# Designing a nanobody against a Sphingobacteriaceae thioredoxin domain protein

The target is a thioredoxin domain-containing protein from Sphingobacteriaceae, and the sequence shown may be just one domain of it. The site combines a hydrophobic helical patch with neighboring loops.

Target: MFSFISKANSYTQSLHAPVSLQSENPISDTPLKEGDLAPDFTFSANNWLGLIPNVTSVRDIKLRDLYQKPLVVVFYSVYWNGYGINFLKRIEKLQQSIEETANILIVTPEPPRKLLKAFNGYDFTFNFYHDPDQLLAEKFGVFSEEKPTWNLFSGIDTNIPLLSAYVISSAGQISFSHIEDFSGNLPESDLLTAVNEEGRLAS

Starting nanobody: QVQLVESGGALVQPGGSLRLSCAASGFTLNVFLIRWYRQAPGKEREWVAGMFVQSGYISYEDSVKGRFTISRDDARNTVYLQMNSLKPEDTAVYYCNVLYDGNYWGQGTQVTVSS

Co-folded model of the target and the binder:
């Protein structure tokens, strides 16, 4: 476990936990943000890990097929450890309040057996998509070979997607974005507003 | 040597019942998801029922709710689909599916509901 420390850049900064350079540089220039269009993506049917009736073993589904009503997309990895689990628990709390107005999808590079192990003691029932090559995460800009996660966060030694949540409106536009920076501040009220407001008018 | 083998498919009359079995070998059913699918002639394979194994959460496709029941027997490493009040539209090959370190399918068992 680690905490955020904010310090000026200097050689003395190497004696403290690193500040998150992500919020100043890569987030503003790389990840999708509010106002952007959701990317095109085709899910492989074999990698779908959920109970949604529209998923078949023989027909791939497109991302645009999932946001007929607002879609919450969460990027997660088991290697976020307790931080990742706590993030999913906050999404689970929201799931209970928005299940009639929005769909939820968790995108993860890990296979089902690693999810099973990581979720021991938790009863998550989300739809998950297994994205082993992180193709969707890359299209959202929350994964990059050029800016691997171990260079951005201490205590992470695997290149994993940034822990994040997006809302895609029924018009295919990103109406909410959040990249977790370990402040513990998922802006749940803003996420709920994005889900509930997208049904009234086009943004 | 991971295998799923379905059995119990038969010809039955409308209103009848069947119990399908899916026996797993080469692994235990301590898996992420267990699902049943079916494929009618000329149609795509469609989801019927499923279970998140750890939580025990179960969900059914709308047209089978109240008629079909998914269950499992850990001692026999087998999952079941109890099908009651069968209708002609339930005619299909039924497939067991398991998600763990991969996506595993059985070869299917034929259910025919006809007078």
């Amino acid at each position: 476990m680690f905490s955020f420390i904010s310090k000026a850049n200097s050689y003395t900064q190497s004696l403290h936990a690193p500040v998150s350079l992500q919020s100043e540089n890569p987030i503003s220039d790389t990840p999708l943000k509010e106002g952007d269009l959701a990317p095109d993506f085709t899910f492989s049917a074999n990698n779908w890990l959920g109970l949604i009736p529209n998923v078949t073993s023989v027909r791939d589904i497109k991302l645009r097929d999932l946001y007929q009503k607002p879609l919450v997309v969460v990027f997660y990895s088991v290697y976020w450890n307790g931080y990742g689990i706590n993030f999913l628990k906050r999404i689970e709390k929201l799931q209970q309040s928005i299940e009639e107005t929005a769909n939820i999808l968790i995108v993860t590079p890990e296979p089902p057996r690693k999810l099973l192990k990581a979720f021991n003691g938790y009863d998550f029932t989300f739809n998950f998509y297994h994205d082993p090559d992180q193709l969707l995460a890359e299209k959202f800009g929350v994964f990059s070979e050029e800016k691997p996660t171990w260079n951005l966060f201490s205590g992470i030694d695997t290149n994993i997607p940034l822990l994040s949540a997006y809302v895609i409106s029924s018009a295919g536009q990103i109406s909410f974005s959040h990249i977790e920076d370990f402040s513990g501040n998922l802006p749940e009220s803003d996420l709920l507003t994005a889900v509930n407001e997208e049904g009234r008018l086009a943004s | 040597q991971v295998q799923l083998v379905e059995s119990g498919g038969a010809l039955v009359q409308p209103g009848g019942s069947l119990r399908l079995s899916c026996a797993a070998s080469g692994f235990t059913l301590n898996v992420f998801l267990i699902r049943w699918y079916r494929q009618a002639p000329g149609k795509e394979r469609e989801w019927v029922a499923g279970m998140f194994v750890q939580s025990g959460y179960i969900s059914y496709e709308d047209s089978v709710k109240g008629r079909f029941t998914i269950s499992r027997d850990d001692a026999r490493n087998t999952v079941y689909l109890q099908m009651n009040s069968l209708k002609p539209e339930d005619t299909a090959v039924y497939y067991c599916n398991v998600l763990y370190d991969g996506n595993y399918w059985g070869q299917g068992t034929q259910v025919t509901v006809s007078s």

Numbering runs sequentially along each chain and follows no antibody scheme. None of these binders has been made or assayed, so all structures and outcomes are predictions.

At the start, the nanobody's CDR1 meets the target's helix around L116 and its loop at L49 to L51. CDR2 reaches toward target D123 and T125, and CDR3 toward target R113. Each step makes changes to the reference, meaning the best design so far, and is compared with it.

## The CDR loops and the hydrophobic patch

Step 1 combines L33S in CDR1 with Y100K in CDR3, and ranks far lower. In the reference, binder L33 lies against target L49, G50 and L51, while binder Y100 rests on target R113 and L116. The variant has no reliable pose. Serine gives up nonpolar surface and lysine brings a positive charge near an arginine, so either could be responsible.

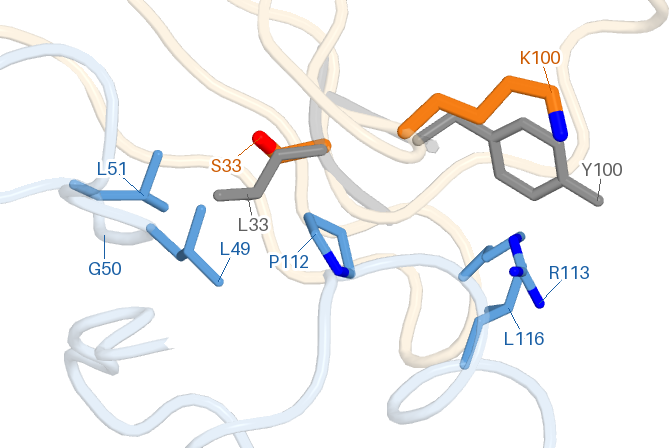
L33S and Y100K laid onto the reference pose near target L49, L51 and R113, with old side chains gray, new ones orange and target residues blue. Each close-up shows one of several predicted models, with close polar atoms joined by dashes; some don't hold up in repeat predictions, and the text doesn't count them.

Step 2 makes N30F and F32S in CDR1 and S55R in CDR2, and comes out far behind in the prediction. Binder N30 only grazes target L116, and binder S55 touches target D123. Binder F32, however, sits among target P112, L115, L116, F119 and F128. The model cannot place the variant with confidence. Losing that ring is the likeliest cause, though it is not isolated here.

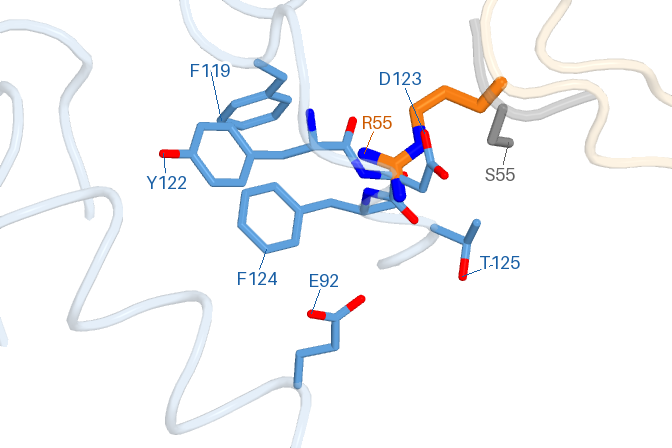
S55R laid onto the reference pose beside target D123, F124 and T125.

Step 3 tries F32Y alone, which ranks worse. The only addition is a hydroxyl, yet no dependable pose emerges. The target's hydrophobic patch probably has little room for it, or no hydrogen-bond partner to offset burying it. The starting design remains the reference.

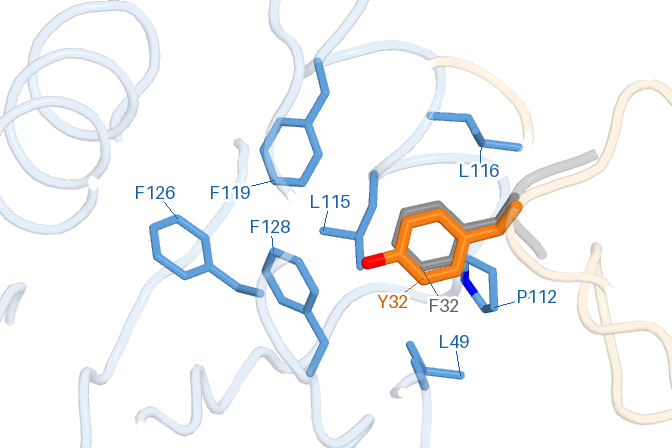
F32Y among target P112, L115, L116, F119 and F128.

## CDR2 and the base of CDR3

Step 4 pairs S55A in CDR2 with L99V in CDR3, and the predicted effect is positive. Alanine keeps serine's contact with target D123. At binder position 99, leucine touches target L49, whereas the shorter, branched valine meets target P112. A snugger fit beside the helix is plausible, but the credit belongs to the pair. Both changes are carried forward.

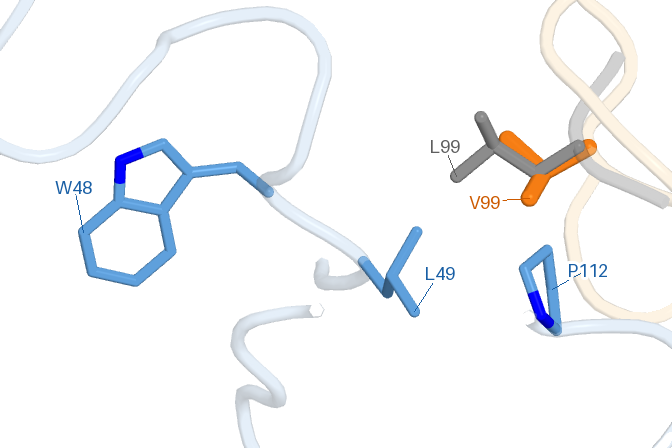
L99V with target W48, L49 and P112.

Step 5, F52L in CDR2, ranks higher. Leucine keeps the phenylalanine's contacts with target T125 and F128 but lets go of target L51. Elsewhere, binder S59 and E61 gain hydrogen bonds to the backbone of target L51 and N54, respectively, and binder D62 also bonds to that N54. Binder L33 and R35 lose target G50, and binder W47 loses target P53. The smaller side chain seems to let the target loop settle differently against the nanobody. L52 joins the reference.

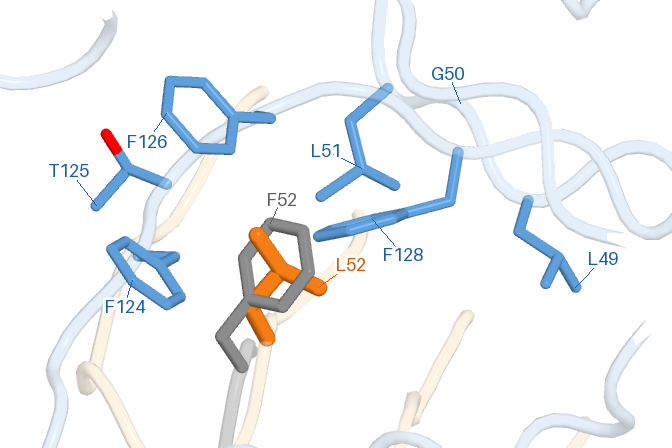
F52L with target L51, T125 and F128.

Step 6 changes CDR2 with Q54L, Y57R and S59N, and comes out ahead in the prediction. Binder Q54 hydrogen-bonds to the backbone of target F119 and Y122; leucine trades those bonds for nonpolar contact with F119 while staying on target L116. Binder Y57 lies against target L51 and T125; arginine leaves L51, adds a bond to the T125 backbone and forms a salt bridge with target E99.

Binder N59 keeps serine's bond to the target L51 backbone and shifts its packing to target P53, which binder E61 now touches too. Hydrophobic contact on the helix and a charge pair at the edge both make chemical sense, but their shares cannot be separated. All three changes are kept.

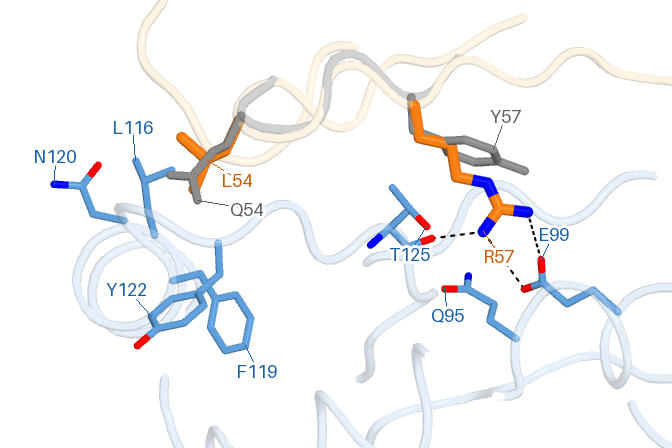
Q54L and Y57R with target E99, L116, F119 and T125.

## The helix and the rim of the site

Step 7 introduces N30Q, A55R and D101I, one in each CDR, and ranks much worse. Binder Q30 loses asparagine's faint contact with target L116. Binder R55 adds target T125 to alanine's contact with D123, but forms no salt bridge. Binder I101 leans on target R113, which aspartate only brushes.

Binder W47 gains a backbone bond to target T56, while binder Y100 loses its backbone bond to R113 and binder E61 leaves target P53. Disturbing CDR3 may cost more than the added contacts return.

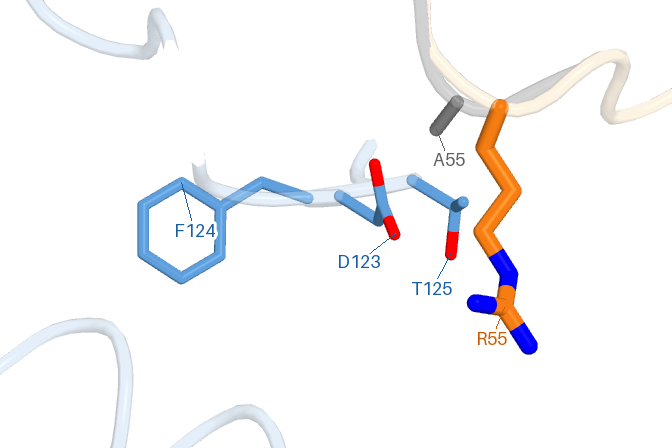
A55R beside target D123, F124 and T125.

Step 8 makes F32L in CDR1 and G50V in CDR2, with a strongly negative predicted effect. Binder F32 now contacts target L49 along with P112, L115, L116 and F128, and binder G50 is just within reach of target L51. The variant's pose is uncertain. Leucine may underfill the patch, or valine may crowd a spot where glycine leaves room.

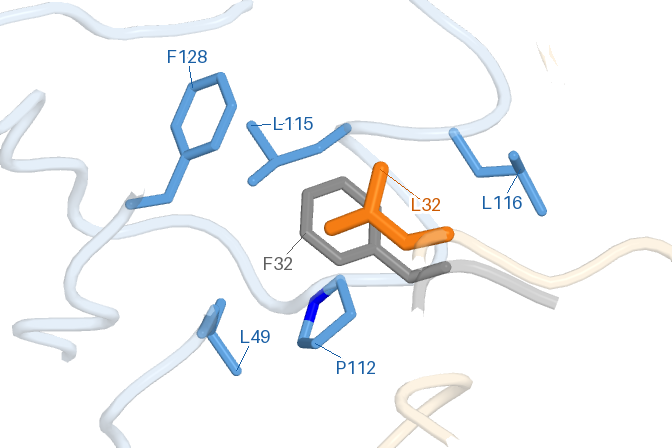
F32L among target L49, P112, L115, L116 and F128.

Step 9, Y100V in CDR3, ranks about level. Valine loses the ring's contacts with target R113 and L116 but keeps the backbone hydrogen bond to R113, and binder D101 gains a salt bridge with that arginine. Either the ring contributes little or the new charge pair makes up for it. The reference keeps Y100.

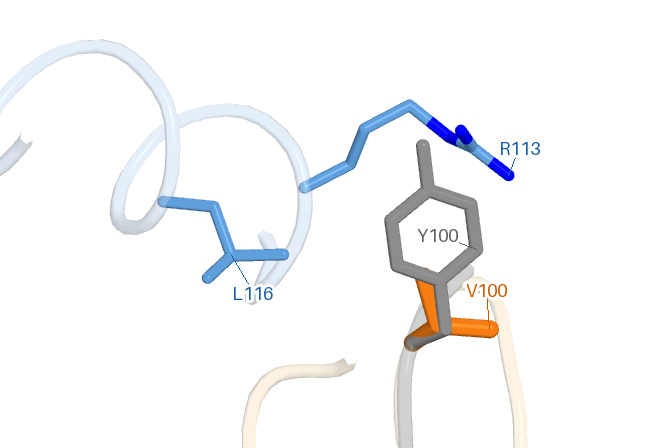
Y100V next to target R113 and L116.

Step 10 combines R57H in CDR2 with D101I in CDR3 and ranks far lower. No trustworthy pose is found. Histidine is shorter than arginine and mostly neutral, so it is unlikely to sustain the salt bridge to target E99. Isoleucine removes a negative charge near target R113 and also features in step 7, so the histidine cannot take all the blame.

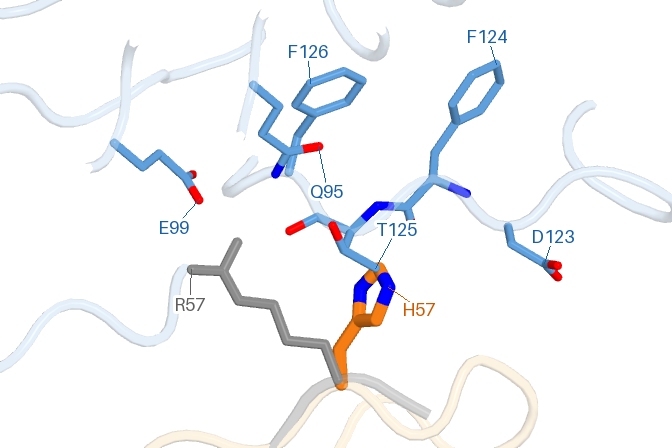
R57H laid onto the reference pose near target E99 and T125.

Step 11 tries F32Y in CDR1 with A55P in CDR2, and falls well behind in the prediction. Tyrosine keeps most of the phenylalanine's neighbors but loses target F128. Proline touches target F124 and T125 as well as D123. Meanwhile binder L54 slips off target F119, and binder Y100 loses its backbone bond to target R113. The result agrees with step 3, although proline's rigid backbone may also distort CDR2.

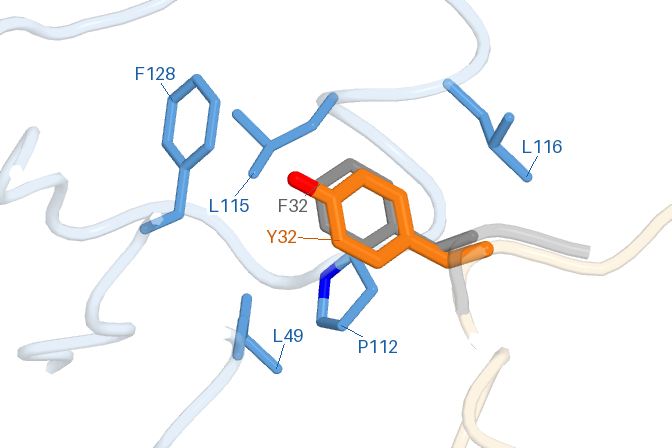
F32Y with target L49, P112, L115, L116 and F128.

## The target loop and its flanks

Step 12 makes V31M and L33V in CDR1 and ranks much lower. Methionine, like the valine it replaces, hardly reaches target L116. Binder V33 holds target L49 but loses L51.

New contacts link binder R35, Y37 and L52 to target G50, S57 and L51, respectively. However, binder E44, W47 and E61 lose their packing against target R59, L51 and P53. Shortening the side chain at binder position 33 may unseat the target loop, though it is not the only change.

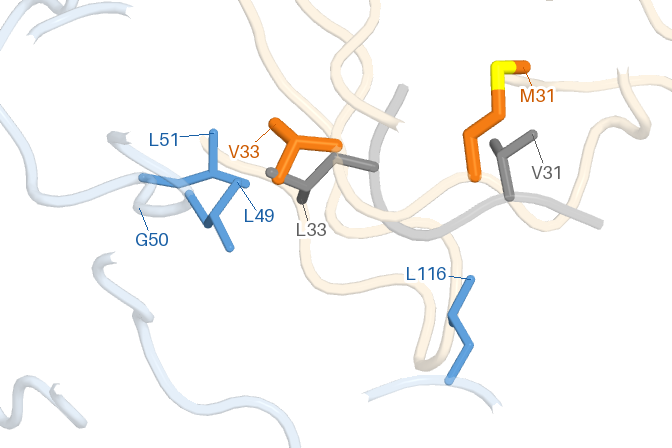
L33V and V31M near target L49, L51 and L116.

Step 13 combines F32L and L33A in CDR1 with L54T in CDR2, and its predicted effect is heavily negative. In the reference, these binder residues cover the helical patch and target L49 and L51. All three replacements are smaller, and threonine is also more polar. The model settles on no convincing pose, plausibly because so much hydrophobic surface disappears at once.

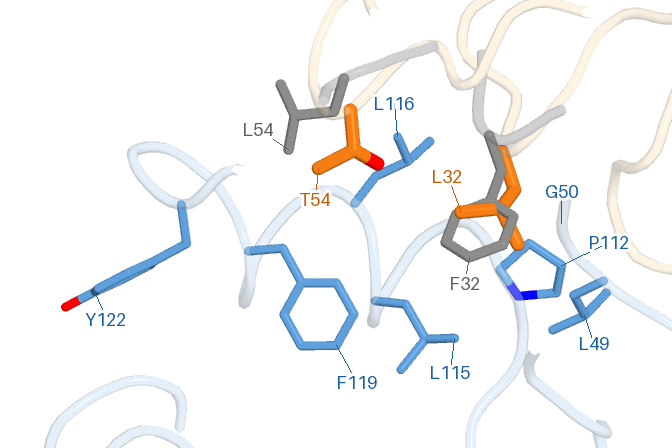
F32L and L54T near target P112, L115, L116 and F119.

Step 14, R57K in CDR2, leaves the ranking essentially unchanged. Lysine preserves the salt bridge with target E99 and the contact with target T125, but drops the hydrogen bond to the T125 backbone. This suggests that charge and reach matter more here than that bond. R57 stays in the reference.

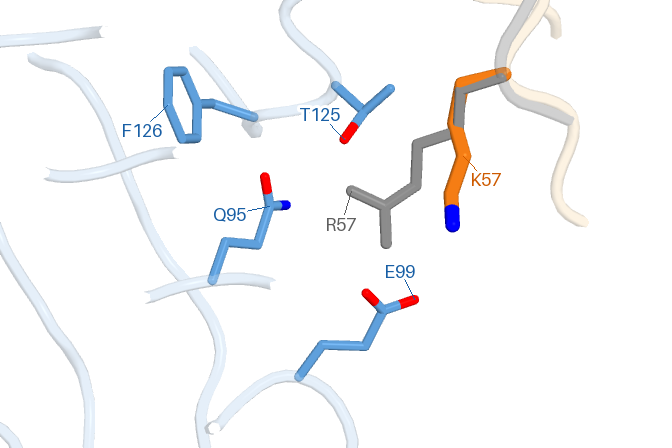
R57K with target E99 and T125.

Step 15, N59F in CDR2, ranks far worse. Asparagine bonds to the backbone of target L51 and touches target P53, while phenylalanine merely rests on L51. Binder R57 also loses its bond to target T125, and binder E61 loses both target P53 and its bond to the target N54 backbone. A bulky ring with no hydrogen-bonding group appears to disrupt the surrounding polar network.

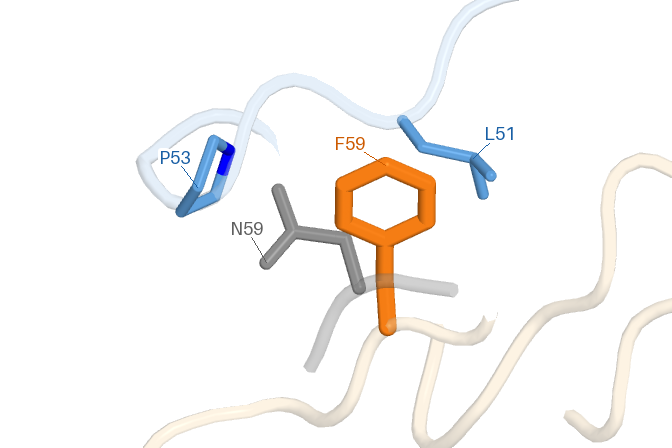
N59F beside target L51 and P53.

Step 16 pairs L33F in CDR1 with L54A in CDR2 and comes out far behind in the prediction, without a well-defined pose. Phenylalanine may be too large where binder L33 meets target L49 and L51. Alanine is probably too short to replace binder L54 against target L116 and F119. Either could explain the result.

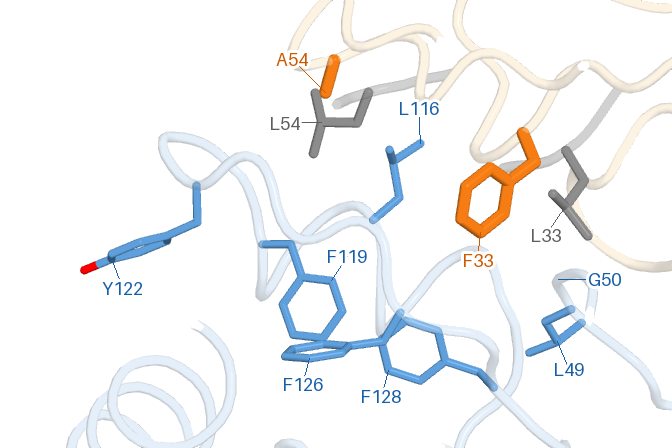
L33F and L54A near target L49, L116 and F119.

## The whole interface

The best design is the one from step 6, carrying F52L, Q54L, S55A, Y57R, S59N and L99V. It ranks far higher than the start, and its interface is predicted with confidence.

Final nanobody: QVQLVESGGALVQPGGSLRLSCAASGFTLNVFLIRWYRQAPGKEREWVAGMLVLAGRINYEDSVKGRFTISRDDARNTVYLQMNSLKPEDTAVYYCNVVYDGNYWGQGTQVTVSS

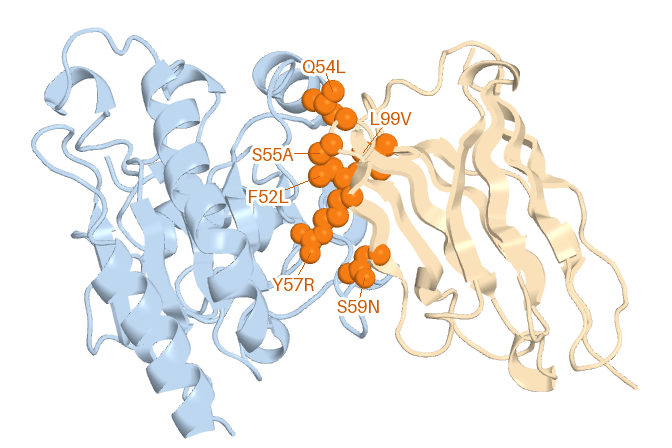
The final complex, with the target pale blue, the binder pale orange and side chains that differ from the start shown as orange spheres.

On the target's hydrophobic patch, the predictions favor phenylalanine at binder position 32, flanked by L54 and V99, although those two only arrive together with other changes. Against target L49 and L51 they favor leucine at binder position 33. Every variant replacing it ranks far lower, but each carries other changes too. At binder position 52, leucine is preferred to phenylalanine.

Around the edges, the predictions favor a long, positive side chain at binder position 57, arginine or lysine, facing target E99. Binder position 59 suits a small polar residue that can bond to the target L51 backbone. The best design also has a small residue at binder position 55, aspartate at 101, and a backbone bond from 100 to target R113, which tyrosine and valine both provide.

The clearest things to avoid are an added hydroxyl on binder F32 and a phenylalanine at binder position 59. With less certainty, the predictions also argue against shrinking the binder's hydrophobic residues at 32, 33 and 54, putting arginine or proline at 55, or putting isoleucine at 101.